# A nanobody against a helical patch of TsaE

A phenylalanine flanked by acidic side chains marks this site on TsaE, a tRNA threonylcarbamoyladenosine biosynthesis protein from Geovibrionaceae. All structures and binding effects here were computed, not measured, and may be mistaken.

Target sequence: MNLKRTLKGTGETENFAKEIAKDLQNRVILMNGDLGAGKTFFTKVVAEYYNCDDTSSPTFTLHQRYEGDITIHHFDLYRLKSEYELDNIGFFEYIDSGDTCFIEWADKFNLKDELEKYTEITITVDNPNDRTITVTSFGD

Starting nanobody: QVQLQESGGGLVQPGGSLRLSCAASGTTSGFWYAGWYRQAPGKERELVASISMLDSTKYAESVEGRFTISRDNVKNTLYLQMNSLKPEDTAMYYCRDYLRQSWGQGTQVTVSS

Backbone model:
């Protein structure tokens, strides 16, 4: 997959996330973008598309789980200080599970240099309400 | 691209030992999180042993106490020391790199009298 879309408002972003949601299942998805770009919103729209409920433990803020038609794991690596902390949150077992994994701030540890099969989604803020989203799949 | 190559399999008598190796090429970072899986004819591939970035290990119950997983970060090589081998250990053994989601080609282990 190699897509680029300019989207006007959150409604168009929601529709685009739903349009591609079936192509994101059972994959590692790297979410790039600044704070407030819409990475978490995009992830939640995909979870909603699959009728998922949030089943996350309230004590774990770095890993969120959504369970419905599929299982989705959402990781936010922003606050991690080293790659060794990935073991503490079970990251590698979730990657190996075959579930869908959304990873924010993955470039913090250069994870894409180590991954061979993944989709990279980049959300660029053009204006307060407008986004450009690129989607590129690797290792297919 | 990382390529994984297993070696060290073969034919061995019950009670014998083998040491499997998995060499990773195409990388300088080695194994972050890795494991050994096995598949006997007509069965699904099952986890045998895994080793984390912090050297925490896990083993299938059927092999615990007999097998030892280890890693050499200088040689980019993953090992499985298999002691006290039993006929039920007969299988194709595969190396798995979790982060790269890649498999080796496998090495056959056959335990028979």
């Amino acid at each position: 997959m190699n897509l680029k879309r300019t989207l006007k408002g959150t409604g168009e972003t929601e529709n685009f996330a739903k349009e591609i949601a079936k192509d994101l299942q059972n994959r590692v998805i790297l979410m790039n973008g600044d704070l407030g770009a819409g990475k978490t919103f995009f992830t939640k729209v995909v979870a909603e598309y699959y009728n998922c409920d949030d089943t996350s433990s309230p004590t774990f803020t770095l890993h969120q789980r959504y369970e419905g038609d599929i299982t989705i794991h959402h990781f936010d690596l922003y606050r991690l200080k080293s790659e060794y902390e990935l073991d503490n949150i079970g990251f590698f077992e979730y990657i190996d599970s075959g579930d869908t994994c959304f990873i924010e701030w993955a470039d913090k540890f250069n994870l894409k240099d180590e991954l061979e099969k993944y989709t990279e989604i980049t959300i660029t803020v053009d204006n307060p309400n407008d986004r450009t989203i690129t989607v590129t799949s690797f290792g297919d | 691209q990382v390529q994984l190559q297993e070696s060290g399999g073969g034919l061995v008598q019950p009670g014998g030992s083998l040491r499997l190796s998995c060499a990773a090429s195409g990388t300088t970072s080695g194994f972050w999180y890795a494991g050994w899986y096995r598949q006997a004819p007509g069965k699904e591939r099952e986890l045998v042993a895994s080793i984390s970035m912090l050297d925490s290990t896990k083993y299938a119950e059927s092999v615990e106490g007999r097998f030892t997983i280890s890693r050499d970060n200088v040689k980019n090589t993953l090992y499985l020391q298999m002691n006290s081998l039993k006929p039920e250990d007969t299988a194709m053994y595969y190396c798995r790199d979790y982060l790269r989601q890649s498999w080796g080609q496998g090495t056959q282990v056959t335990v028979s009298s």

Numbering runs sequentially along each chain, not by an antibody scheme. The nanobody's Trp32, Tyr33, Met53, Tyr98 and Leu99 surrounded the target's Phe92, while Lys58, Arg96 and Arg100 paired with the target's Glu93, Asp96 and Glu114, respectively. Each step made substitutions in the running best, initially this nanobody, and was compared with it.

## Step 1: Tyr98→Phe

Tyr98→Phe, in CDR3, sharply decreased predicted affinity. The tyrosine had rested against the target's Phe92 and Asp96, and the variant could not be placed reliably. Only a hydroxyl with no assigned hydrogen bond was removed, so the contacts did not explain the drop.

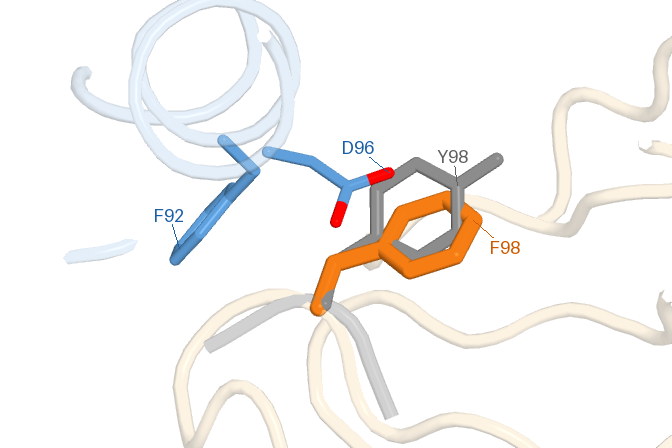
Tyr98→Phe beside target Phe92 and Asp96, with the old side chain gray, the new one orange and target residues blue. Here and below, any dashes link polar atoms that lie close in one sampled model; the text goes by what most predictions agree on, which may be fewer bonds.

## Step 2: Tyr33→Ser and Met53→His

Tyr33→Ser in CDR1 and Met53→His in CDR2 made a far poorer predicted binder, with no dependable pose. Both original residues had touched the target's Phe92, and Tyr33 had also hydrogen-bonded to its Glu93. Smaller or more polar side chains may have covered the ring badly.

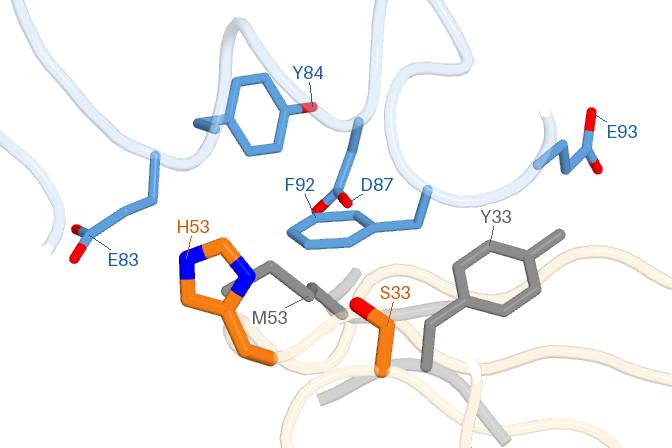
Tyr33→Ser and Met53→His near target Tyr84, Phe92 and Glu93.

## Step 3: Tyr33→Arg and Arg96→Lys

Tyr33→Arg with Arg96→Lys, in CDR3, was expected to hurt badly. The binding mode became uncertain. The pair put a charge beside the target's Phe92 and shortened the partner of its Asp96, and either could have been responsible.

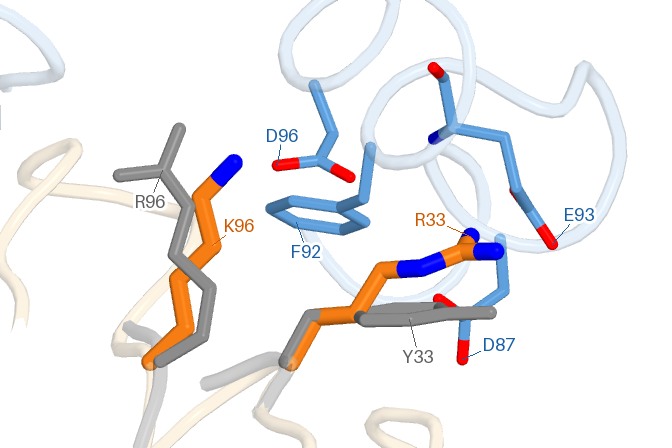
Tyr33→Arg and Arg96→Lys, laid onto the earlier pose, near target Phe92, Glu93 and Asp96.

## Step 4: Leu54→Trp and Ser102→Glu

Predicted affinity fell steeply with Leu54→Trp in CDR2 and Ser102→Glu in CDR3, and no convincing complex emerged. Leu54 had lain against the target's Tyr84 and Asp87, while Ser102 had grazed its Glu116. Crowding by tryptophan and repulsion between glutamates were both plausible.

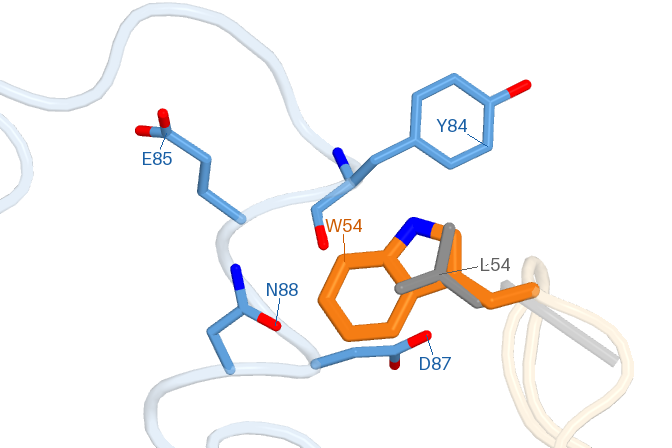
Leu54→Trp, laid onto the earlier pose, near target Tyr84 and Asp87.

## Step 5: Ser29→Gln and Ser52→Asn

Ser29→Gln in CDR1 and Ser52→Asn in CDR2 gave a much poorer predicted binder, whose position was unresolved. The serines had hydrogen-bonded to the target's Glu114 and Asp87, respectively. Amides can donate such bonds too, but perhaps needed more room.

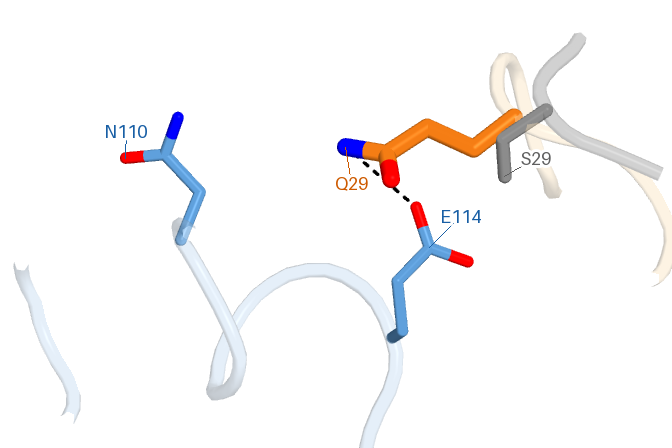
Ser29→Gln near target Asn110 and Glu114.

## Step 6: Met53→Leu

Met53→Leu left predicted affinity about the same and was not kept. Leucine retained contact with the target's Glu83, Tyr84 and Phe92. It no longer packed against Asp87, although its backbone hydrogen bond to that residue survived.

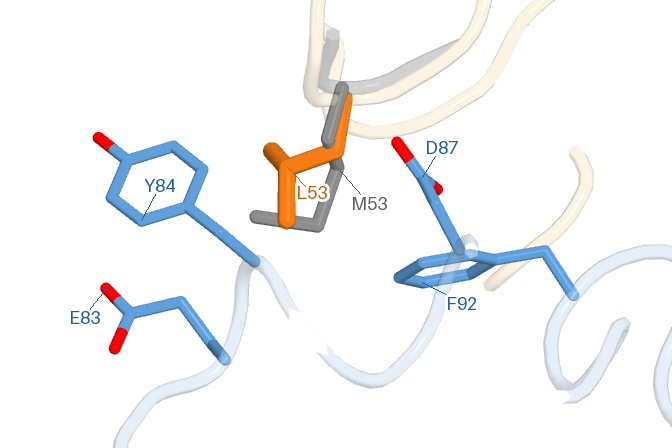
Met53→Leu among target Glu83, Tyr84, Asp87 and Phe92.

## Step 7: Ser102→Arg

Ser102→Arg increased predicted affinity and was carried into the running best. Where serine had scarcely reached the target's Glu116, arginine formed a salt bridge with it. A long, positive side chain evidently suited this acidic loop.

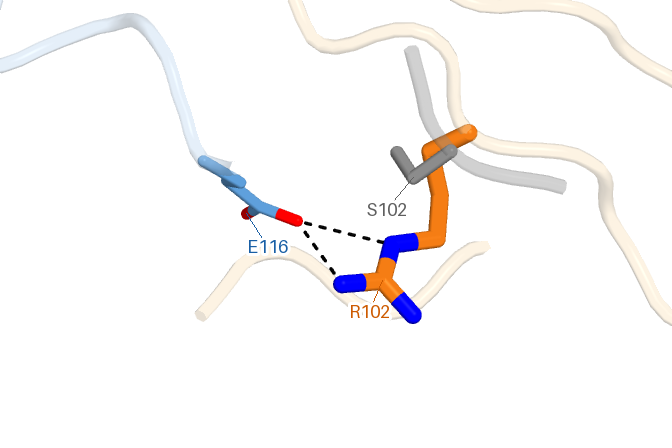
Ser102→Arg beside target Glu116.

## Step 8: Met53→Leu

Met53→Leu, now alongside Arg102, made no appreciable difference to predicted affinity and was set aside. Leucine made the same contacts as in step 6, while the nanobody's Tyr98 lost touch with the target's Phe92.

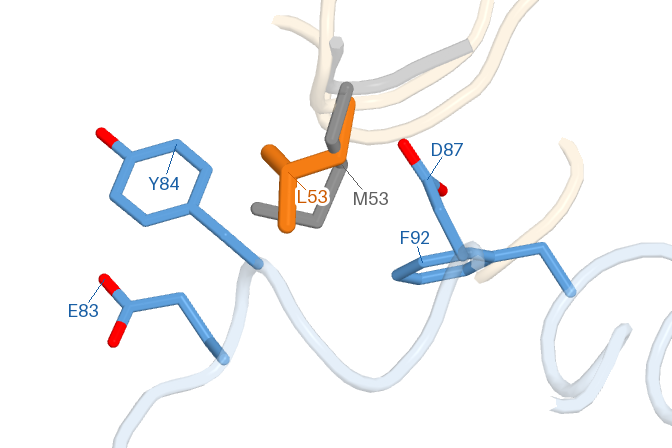
Met53→Leu near target Glu83, Tyr84, Asp87 and Phe92.

## Step 9: Met53→Gly and Arg100→Leu

Met53→Gly with Arg100→Leu, in CDR3, was expected to hurt severely, and left no trustworthy pose. Glycine removed a side chain spanning the target's Tyr84 and Phe92, and leucine could not replace the salt bridge to its Glu114. The two losses could not be weighed separately.

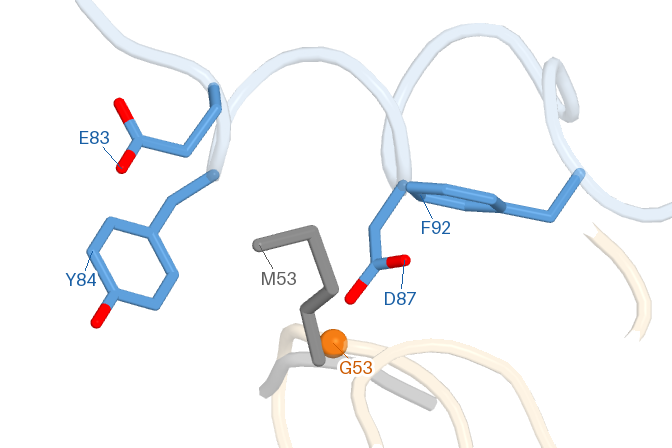
Met53→Gly, laid onto the earlier pose, near target Tyr84, Asp87 and Phe92.

## Step 10: Tyr33→Met and Tyr98→Phe

Tyr33→Met with Tyr98→Phe gave a comparable predicted binder, and the running best stood. Met33 still touched the target's Phe92 and Glu93, though without the hydrogen bond, and Phe98 kept the tyrosine's contacts. Given step 1, the effect of Phe98 apparently depended on the surrounding sequence.

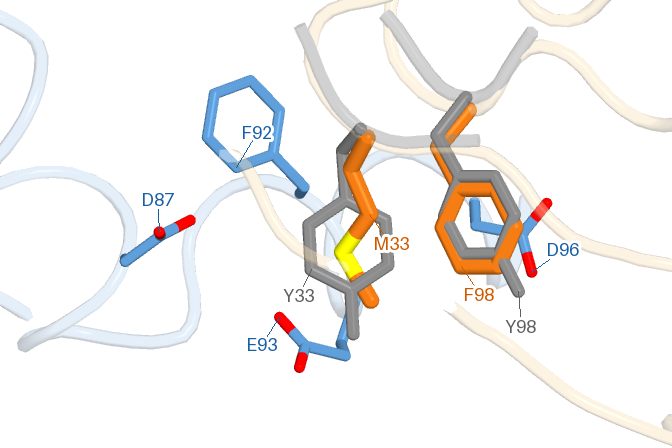
Tyr33→Met and Tyr98→Phe near target Phe92, Glu93 and Asp96.

## Step 11: Tyr98→Lys and Leu99→Met

A large decrease in predicted affinity followed Tyr98→Lys and Leu99→Met, both in CDR3. No reliable arrangement was found. Both original residues had bordered the target's Phe92, with Leu99 also reaching its Glu114 and Leu115, so the pair may have disturbed the hydrophobic center.

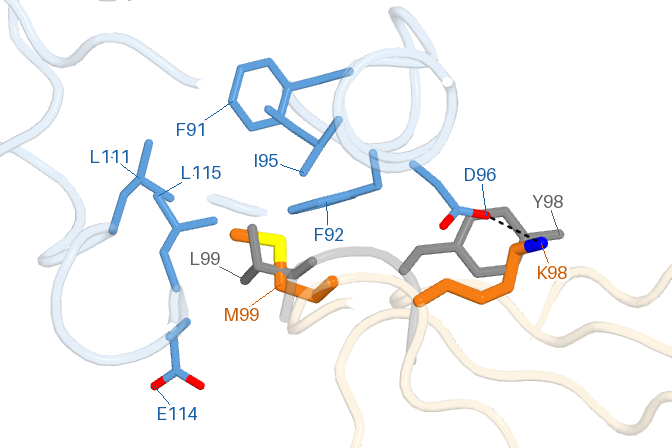
Tyr98→Lys and Leu99→Met near target Phe92, Asp96, Glu114 and Leu115.

## Step 12: Tyr33→Met and Met53→Leu

Tyr33→Met with Met53→Leu produced a better predicted binder, which became the running best. Both new side chains met the target's Phe92, although the hydrogen bond from position 33 to its Glu93 was gone. Leu53 alone had been neutral and Met33 was never tested alone, so the gain may have come from Met33 or from how the two fitted together.

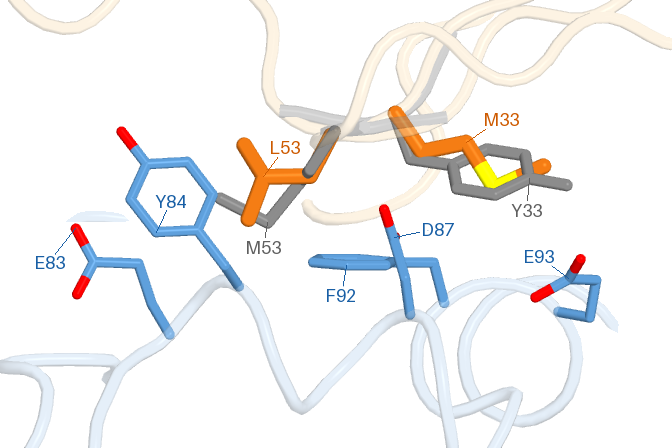
Tyr33→Met and Met53→Leu near target Tyr84, Phe92 and Glu93.

## Step 13: Tyr98→Gly

Tyr98→Gly decreased predicted affinity. Glycine left the target's Phe92 and only brushed its Ile95 and Asp96. The nanobody's Trp32 and Gln101 also stopped packing against target Leu111 and Ile95, respectively, although Leu53 gained contact with target Asp87. The missing ring had probably supported neighboring contacts as well as its own.

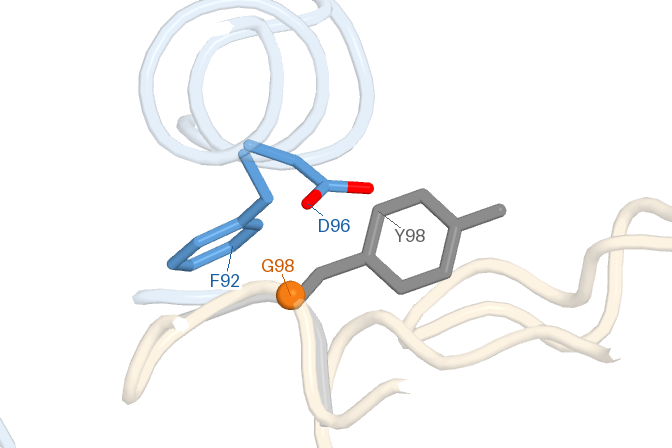
Tyr98→Gly beside target Phe92 and Asp96.

## Step 14: Ser29→Phe and Tyr98→Asn

Ser29→Phe with Tyr98→Asn yielded a far poorer predicted binder that had no well-defined pose. One substitution removed the hydroxyl bonded to the target's Glu114, and the other removed a ring from beside its Phe92. Either might have been costly.

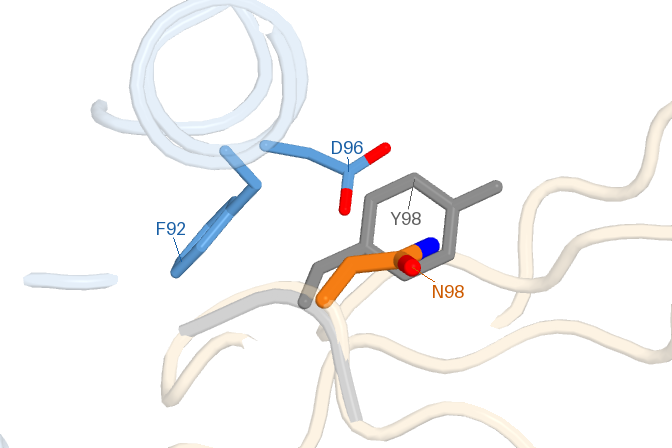
Tyr98→Asn, laid onto the earlier pose, near target Phe92 and Asp96.

## Step 15: Trp32→Tyr and Ser52→Tyr

Predicted affinity dropped greatly with Trp32→Tyr, in CDR1, and Ser52→Tyr, leaving the complex uncertain. Trp32 had spanned the target's Glu83, Phe92, Leu111 and Glu114. Tyrosine may have been too small there, or too large next to the target's Asp87 at position 52.

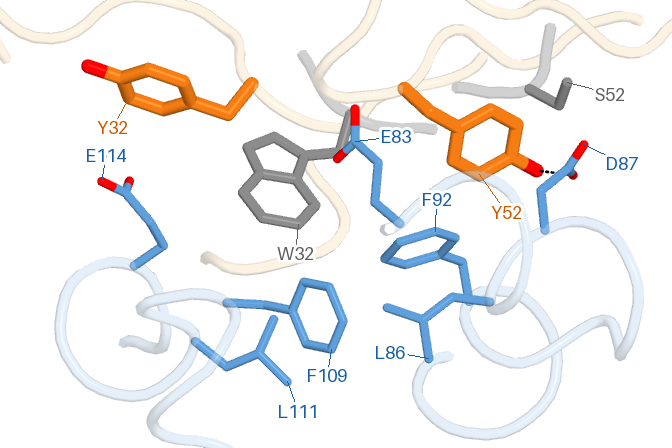
Trp32→Tyr and Ser52→Tyr near target Asp87, Phe92, Leu111 and Glu114.

## Step 16: Leu54→Phe

Leu54→Phe was expected neither to help nor to hurt much, and was not adopted. The ring kept leucine's contacts with the target's Tyr84 and Asp87 and added Glu83. Meanwhile, the nanobody's Leu53 lost target Tyr84 and its Tyr98 gained target Glu93, so the packing was rearranged without evident benefit.

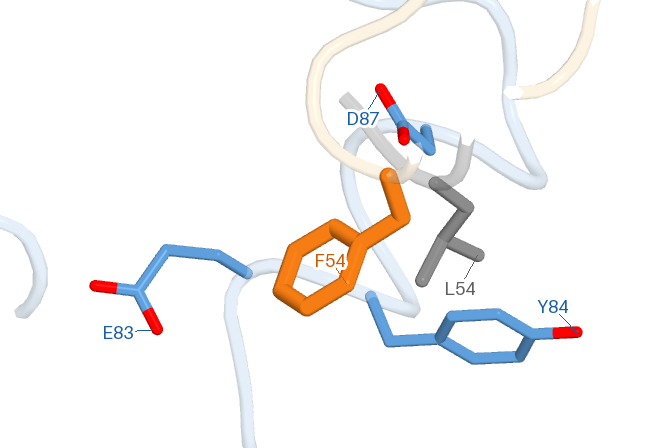
Leu54→Phe near target Glu83, Tyr84 and Asp87.

## Step 17: Trp32→Leu and Arg100→Asn

Trp32→Leu with Arg100→Asn was expected to hurt heavily, and the variant found no credible placement. The pair shrank the broad ring against the target's Phe92 and Leu111 and removed a charge that had paired with its Glu114. Their individual costs remained unknown.

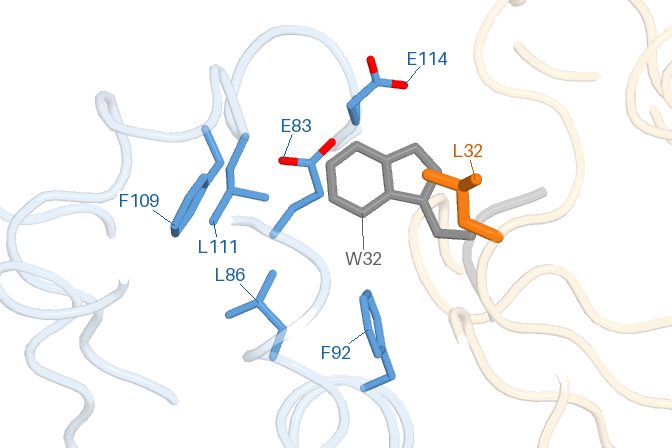
Trp32→Leu, laid onto the earlier pose, near target Phe92, Leu111 and Glu114.

## Step 18: Ser52→Gly and Leu54→Asn

Ser52→Gly with Leu54→Asn increased predicted affinity, and both were kept. Glycine gave up the hydrogen bond to the target's Asp87 and hardly touched it. Asparagine preserved the packing against target Tyr84 and Asp87 and the backbone bond to Asp87. The contacts did not account for the gain, though both residues tolerate unusual backbone angles and may have eased the CDR2 turn.

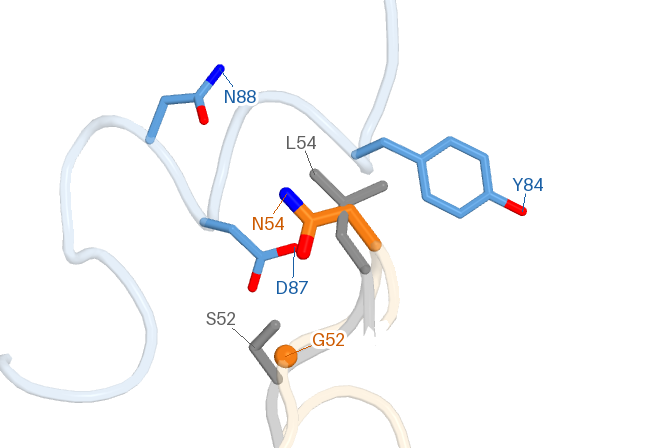
Ser52→Gly and Leu54→Asn near target Tyr84, Asp87 and Asn88.

## The resulting design

The best design overall carried Tyr33→Met, Ser52→Gly, Met53→Leu, Leu54→Asn and Ser102→Arg. It was a far better predicted binder than the starting nanobody, with moderate confidence in its modelled interface.

Final nanobody: QVQLQESGGGLVQPGGSLRLSCAASGTTSGFWMAGWYRQAPGKERELVASIGLNDSTKYAESVEGRFTISRDNVKNTLYLQMNSLKPEDTAMYYCRDYLRQRWGQGTQVTVSS

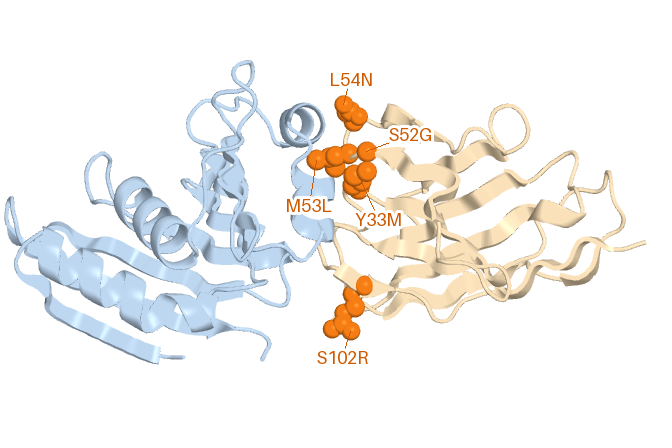
The final complex, with the target pale blue, the nanobody pale orange and the side chains that differ from the start as orange spheres.

## What this target wants

The predictions favor hydrophobic cover around the target's Phe92, supplied by the nanobody's Trp32, Met33, Leu53, Tyr98 and Leu99. Around that center they favor positive side chains, with Lys58, Arg96, Arg100 and Arg102 facing target Glu93, Asp96, Glu114 and Glu116, respectively. Of these salt bridges, only that of Arg102 was tested in isolation.

Near the target's Asp87, the models favor glycine at 52 together with asparagine at 54, retaining the backbone hydrogen bonds from nanobody residues 53 and 54. The side-chain hydrogen bonds from positions 33 and 52 appeared dispensable.

The predictions argue most directly against removing the ring at position 98. Shrinking Trp32, enlarging Ser29 or residue 52, replacing Arg100 with a neutral residue and placing an acid at 102 also look unfavorable, although each was seen only alongside another substitution.